# Antibody variants against a gammaproteobacterial topoisomerase II

The target was topoisomerase II from Gammaproteobacteria, possibly a single domain of it.

Target sequence: MARIVIDVNLSAFKYKEMYKGTVKNLVAHSRDGRKVQLPLIAFQKFVTHHGLYGSFEVEFDENKKLIGINKIS

Starting antibody Fv, numbered sequentially along each chain: VH: EVQLVQSGAEVKKPGESLKISCKGSGYSFTNYDIAWVRQMPGKGLEWMGMINLLFDVERYSPSFQGQVTISADKSITTAYLQWSSLKASDTAMYYCARNDPKSFIPLDYWGQGTLVTVSS VL: DIVMTQTPLSSPVTLGQPASISCRSSQSLDQYPILRPLSWLQQRPGQPPRLLIYKVSNRFSGVPDRFSGSGAGTDFTLKISRVEAEDVGVYYCMQSLQLPYTFGGGTKVEIK

Every structure and binding effect here is a prediction model's presumably reasonable guess, and none was measured.

## Heavy-chain L54I and F104Y

Together, heavy-chain L54I in CDR-H2 and F104Y in CDR-H3 were predicted to boost binding over the start, and this design became the baseline. Phe104 had simply rested on target Ala42, whereas tyrosine, with its added hydroxyl, also hydrogen-bonded to that residue's backbone and reached Lys45. Leu54 had lain against target Thr48 and His49, but isoleucine only grazed them and Val47. Heavy-chain Asp33 gained a hydrogen bond to target Gln44, while heavy-chain Arg59 lost its bond to the target's Tyr19 backbone.

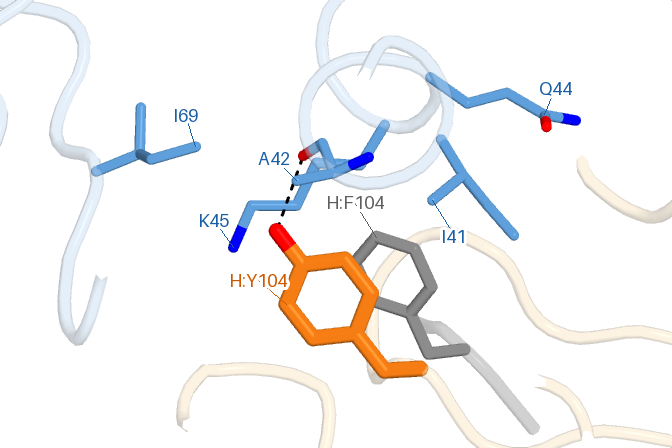
Heavy-chain F104Y near target Ala42 and Lys45, with the old side chain gray, the new one orange and target residues blue. Here and below, any dashes link polar atoms that lie close in one sampled model; the text counts only contacts that most of the models share.

## Heavy-chain K102G and light-chain P33D

Heavy-chain K102G with light-chain P33D was predicted to weaken binding severely. In the baseline, Lys102 of CDR-H3 lay along target Lys45, and Pro33 of CDR-L1 touched target Lys65 and Ile67. The model could not place the mutant reliably, so there were no new contacts to read. Adding glycine and removing proline may each have loosened a binding loop.

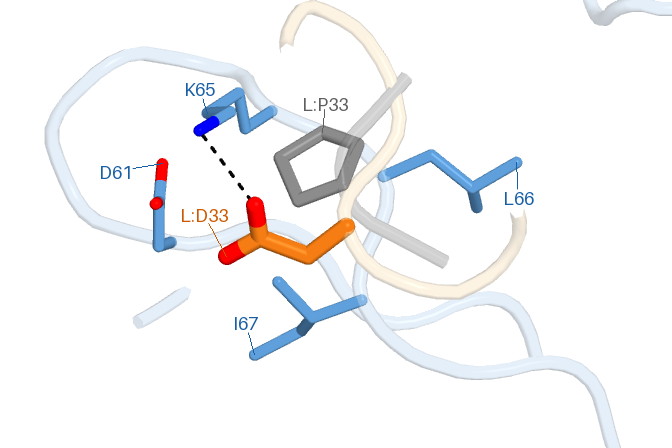
Light-chain P33D beside target Asp61, Lys65, Leu66 and Ile67.

## Heavy-chain R59L

Predicted binding was reduced by heavy-chain R59L in CDR-H2. Arginine had stretched across target Tyr19 and Lys20 and hydrogen-bonded to the Gly21 backbone. Leucine kept only Tyr19, presumably because it is shorter and its side chain has no donor. Heavy-chain Asn52 also left target Tyr19, and heavy-chain Asp33 lost its bond to target Gln44.

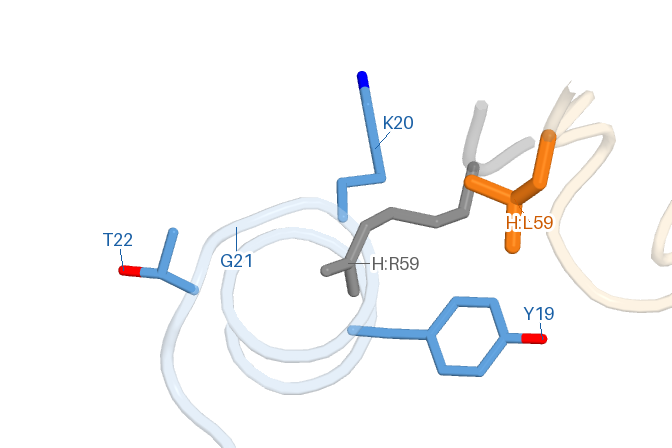
Heavy-chain R59L with target Tyr19, Lys20 and Gly21.

## Heavy-chain Y104F and light-chain L35D

The design carrying heavy-chain Y104F and light-chain L35D was far less likely to bind, by the model, which found no dependable arrangement for the complex. Tyr104 had bonded to the target's Ala42 backbone, and Leu35 of CDR-L1 had covered target Ile41 and Ala42. Losing the hydroxyl and bringing a charge to this nonpolar patch could both have been costly.

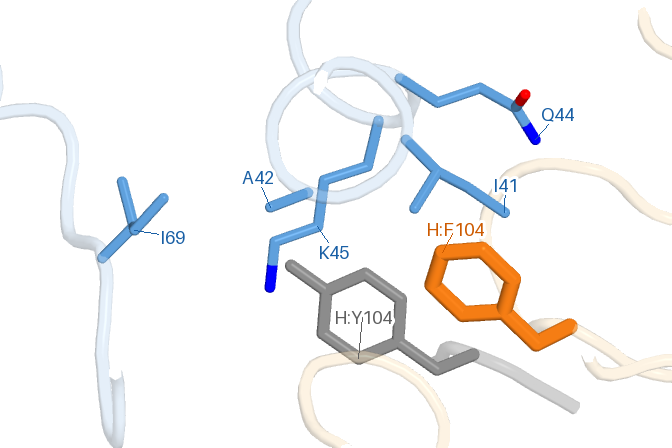
Heavy-chain Y104F among target Ile41, Ala42, Gln44 and Lys45.

## Light-chain D30Q and Y32M

Light-chain D30Q and Y32M, both in CDR-L1, were predicted to diminish binding. Position 30 only brushed target Lys65 with either side chain. Methionine at 32 retained the tyrosine's contact with target Pro39 and added Ile41, but gave up the hydrogen bond to Asn25, making it the likelier cause. Light-chain Leu35 also slipped off target Ala42, and the heavy-chain Asp33 bond disappeared.

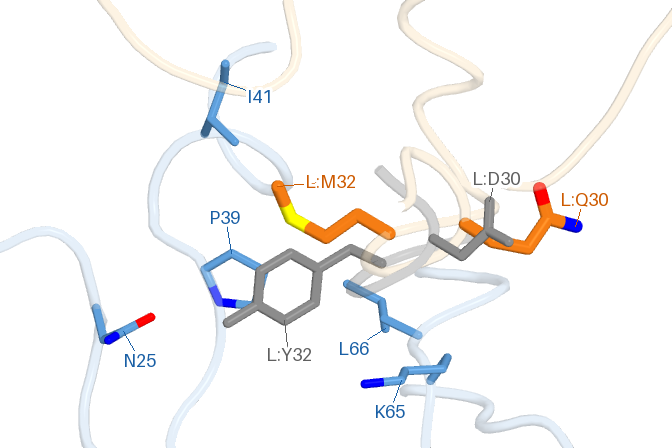
Light-chain Y32M and D30Q with target Asn25, Pro39, Ile41 and Lys65.

## Heavy-chain V57A

Heavy-chain V57A in CDR-H2 was predicted to be helpful and joined the baseline. Alanine touched target Lys16, Tyr19 and Lys20 just as valine had, but its neighbours adjusted. Heavy-chain Phe55 traded target Ala12 for Tyr19, and heavy-chain Arg59 recovered its bond to that tyrosine's backbone. The smaller side chain probably let the loop settle more comfortably against the target helix.

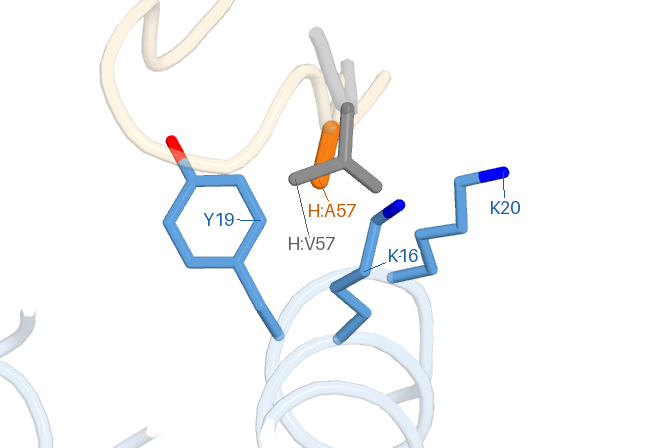
Heavy-chain V57A facing target Lys16, Tyr19 and Lys20.

## Heavy-chain Y104F and light-chain Q31I

Pairing heavy-chain Y104F with light-chain Q31I greatly reduced predicted binding. Phenylalanine stayed on target Ala42 without the backbone hydrogen bond, while position 31 of CDR-L1 remained at the fringe of target Lys65 and Leu66. The bonds from heavy-chain Asp33 to target Gln44 and from light-chain Tyr32 to target Asn25 also broke. These polar losses plausibly explain the drop, although either mutation could have contributed.

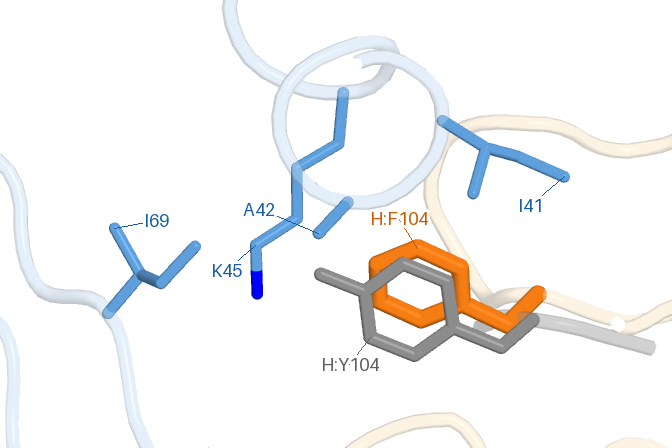
Heavy-chain Y104F near target Ile41, Ala42, Lys45 and Ile69.

## Heavy-chain I54L

The reversion heavy-chain I54L was predicted to be very harmful. Leucine actually touched more of the target, adding Val47 and His49 to isoleucine's Thr48. However, heavy-chain Phe55 and Arg59 both stopped leaning on target Tyr19, and Phe55 returned to target Ala12. Isoleucine's branching near the backbone may therefore have mattered for how it positioned the rest of the loop.

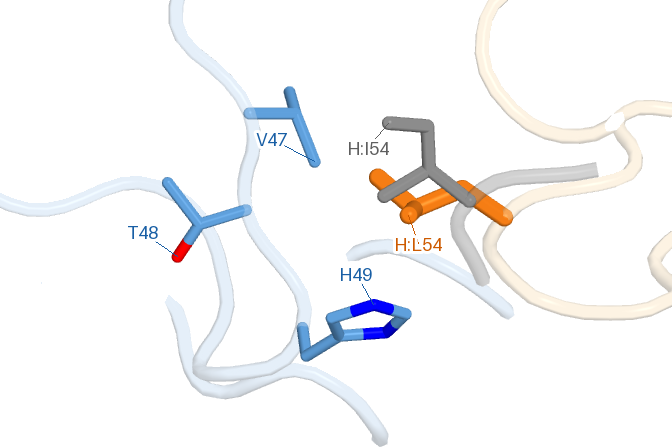
Heavy-chain I54L beside target Val47, Thr48 and His49.

## Heavy-chain D33Y

Heavy-chain D33Y in CDR-H1 was predicted to weaken binding sharply. Aspartate had accepted a hydrogen bond from target Gln44, whereas tyrosine merely skimmed that residue and Tyr19. Heavy-chain Phe55 again shifted from target Tyr19 to Ala12. Heavy-chain Pro101 and Tyr104 made new contacts with target Gln44, but apparently could not substitute for a short, well-placed carboxylate.

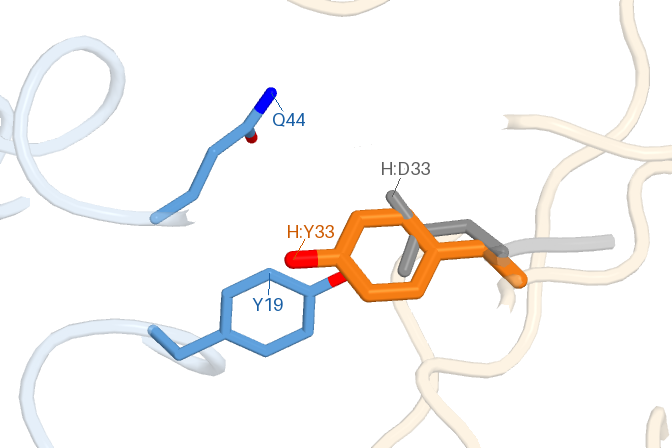
Heavy-chain D33Y with target Tyr19 and Gln44.

## Heavy-chain F55L and Y104F

With heavy-chain F55L and Y104F, the antibody was much less likely to bind, by the model. In CDR-H2, Phe55 had contacted target Tyr15, Lys16, Tyr19 and Val47, with its backbone hydrogen-bonded to Lys16. Leucine held only Tyr15 and Val47. Position 104 lost its bond to target Ala42, as did heavy-chain Asp33 to target Gln44, so the damage could not be assigned to one site.

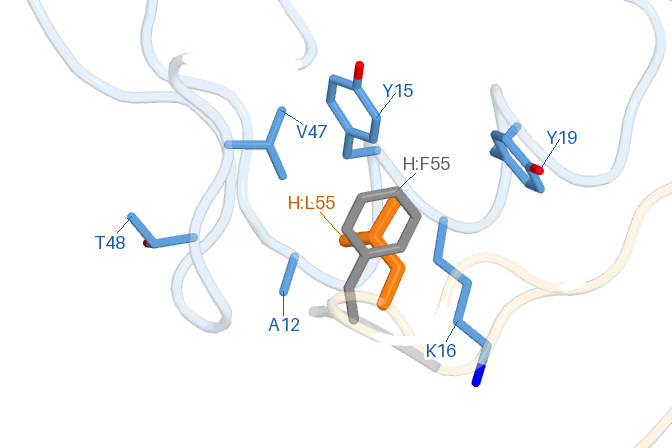
Heavy-chain F55L among target Tyr15, Lys16, Tyr19 and Val47.

## Heavy-chain F55L and light-chain L99R

With heavy-chain F55L and light-chain L99R, predicted binding was improved, and both entered the baseline. This time Leu55 kept the backbone bond to target Lys16 and nestled among Ala12, Tyr15, Val47 and His49, while the backbone of heavy-chain Asp56 also bonded to that lysine. In CDR-L3, where Leu99 had made no consistent contact, arginine reached target Tyr19. Its long side chain may have compensated for the departure of Phe55 from that ring, but neither mutation was tested alone.

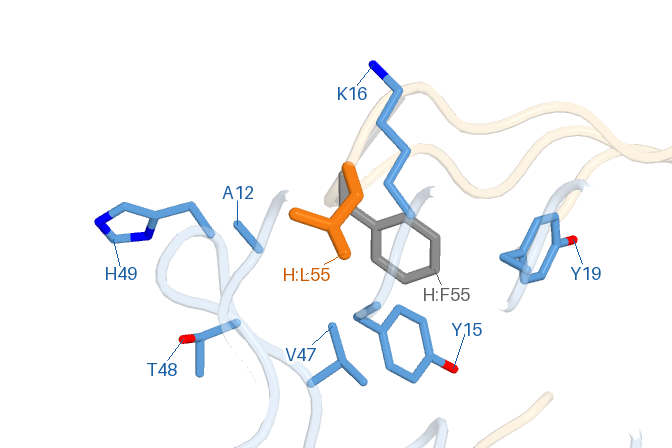
Heavy-chain F55L among target Ala12, Tyr15, Lys16, Val47 and His49.

## Light-chain Y32Q and L35W

Light-chain Y32Q and L35W were predicted to diminish binding greatly. Glutamine abandoned the tyrosine's target partners, Asn25 and Pro39, for Ile67. Tryptophan found no lasting contact where leucine had covered target Ile41 and Ala42, and light-chain Pro33 and Ile34 moved onto that patch. Heavy-chain Leu55 and Tyr104 lost contacts too, suggesting that the bulky indole, the missing tyrosine or both had displaced the antibody.

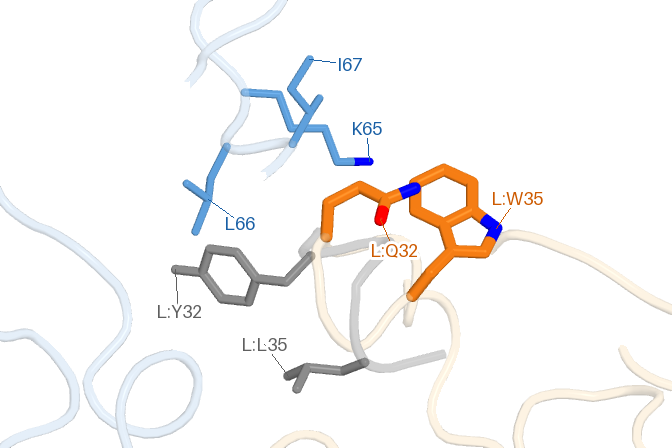
Light-chain Y32Q and L35W near target Lys65, Leu66 and Ile67, with the old binder laid onto the new pose.

## Heavy-chain Y104W

Heavy-chain Y104W was predicted to be harmful. Tryptophan still lay against target Ala42 and Lys45, but its hydrogen bond went to the backbone of Ile41 instead of Ala42, and light-chain Ile34 lost touch with target Ile69. An aromatic donor was seemingly not enough, perhaps because the larger ring disturbed the neighbouring light-chain loop.

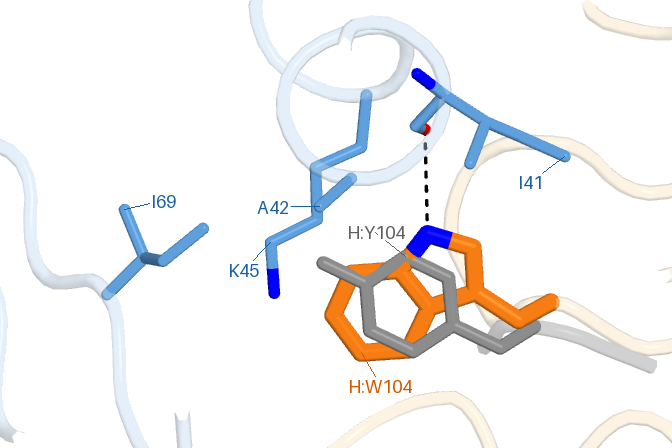
Heavy-chain Y104W with target Ile41, Ala42, Lys45 and Ile69.

## Heavy-chain A57L and light-chain P33Y

Heavy-chain A57L with light-chain P33Y reduced predicted binding. Leucine added target Tyr15 and Lys20 to alanine's contacts, but the backbones of heavy-chain Leu55 and Asp56 let go of target Lys16, as though the extra bulk had propped the loop away. Tyr33 kept proline's contact with target Ile67, lost Lys65 and formed a main-chain hydrogen bond with Leu66. Its share in the outcome remained unclear.

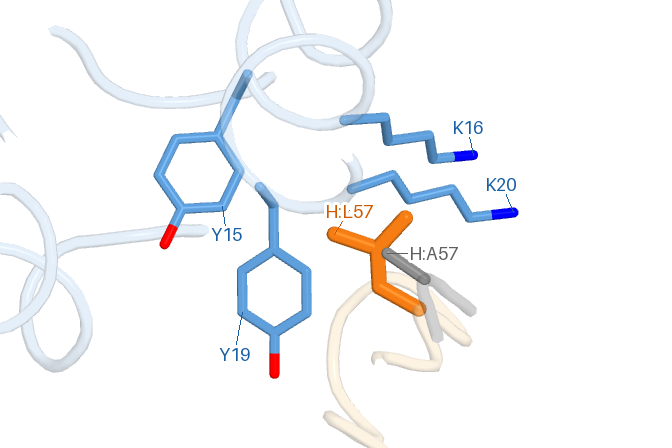
Heavy-chain A57L facing target Tyr15, Lys16, Tyr19 and Lys20.

## Heavy-chain A57V and Y104F

The reversions heavy-chain A57V and Y104F were together predicted to weaken binding. Valine added a contact with target Lys20, but heavy-chain Asp56 lost its backbone bond to target Lys16. Phenylalanine still touched target Ala42, without the hydrogen bond or the Lys45 contact. Both changes fitted the apparent preferences for a small residue at 57 and a hydroxyl at 104.

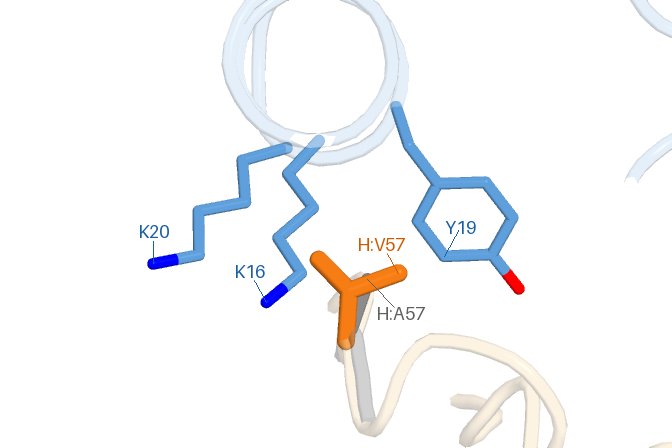
Heavy-chain A57V beside target Lys16, Tyr19 and Lys20.

## Light-chain I34E

Light-chain I34E in CDR-L1 made binding less likely, by the model. Isoleucine had lain along the target from Leu66 to Ile69, with a main-chain hydrogen bond to Leu66. Glutamate exchanged all of this for a salt bridge to target Lys45, and heavy-chain Asp33 and light-chain Tyr32 lost their hydrogen bonds. The ion pair, even with new bonds from CDR-H3, probably could not repay the loss of that close nonpolar fit.

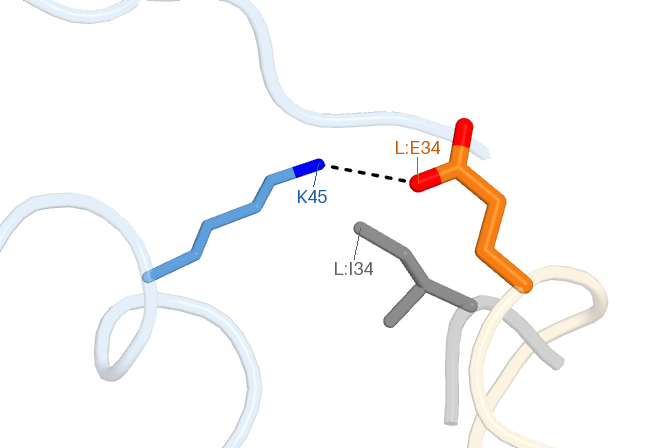
Light-chain I34E and target Lys45, with the old binder laid onto the new pose.

## The final design and what the target wants

The best design combined heavy-chain L54I, F55L, V57A and F104Y with light-chain L99R, and its predicted binding was greatly improved over the start.

Final sequence: VH: EVQLVQSGAEVKKPGESLKISCKGSGYSFTNYDIAWVRQMPGKGLEWMGMINLILDAERYSPSFQGQVTISADKSITTAYLQWSSLKASDTAMYYCARNDPKSYIPLDYWGQGTLVTVSS VL: DIVMTQTPLSSPVTLGQPASISCRSSQSLDQYPILRPLSWLQQRPGQPPRLLIYKVSNRFSGVPDRFSGSGAGTDFTLKISRVEAEDVGVYYCMQSLQRPYTFGGGTKVEIK

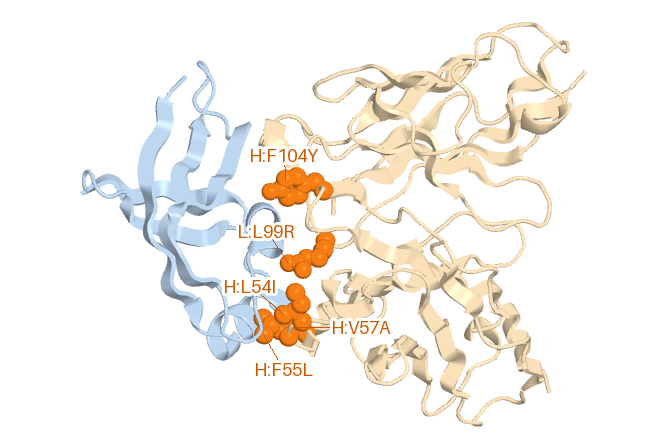
The whole final complex, with the target pale blue, the binder pale orange and side chains that differ from the start as orange spheres.

Along the target helix bearing Lys16 and Tyr19 and the loop around Thr48, the predictions favor a closely seated heavy-chain CDR-H2. That means isoleucine over leucine at 54, a hydrophobic residue at 55, a small one at 57, and arginine's reach and hydrogen bonding at 59. Leucine at 55 was favored only alongside light-chain Arg99.

Around target Ala42 and Gln44, they favor well-placed polar groups on the heavy chain: a short acceptor, aspartate, at 33 and tyrosine at 104. Tryptophan at 104 fared worse, as did every design that restored phenylalanine, although those always carried another mutation. On the light chain, they favor Tyr32 bonding to target Asn25, with aliphatic Ile34 and Leu35 covering the target's Ile67 strand and Ile41 patch. Light-chain Pro33 and heavy-chain Lys102 seem worth keeping, on the evidence of paired mutations.

The predictions argue against negative charge at light-chain 34 and 35, and against extra bulk at light-chain 35 or heavy-chain 33 and 57. They also warn against side chains that touch more of the target at the expense of their neighbours' contacts.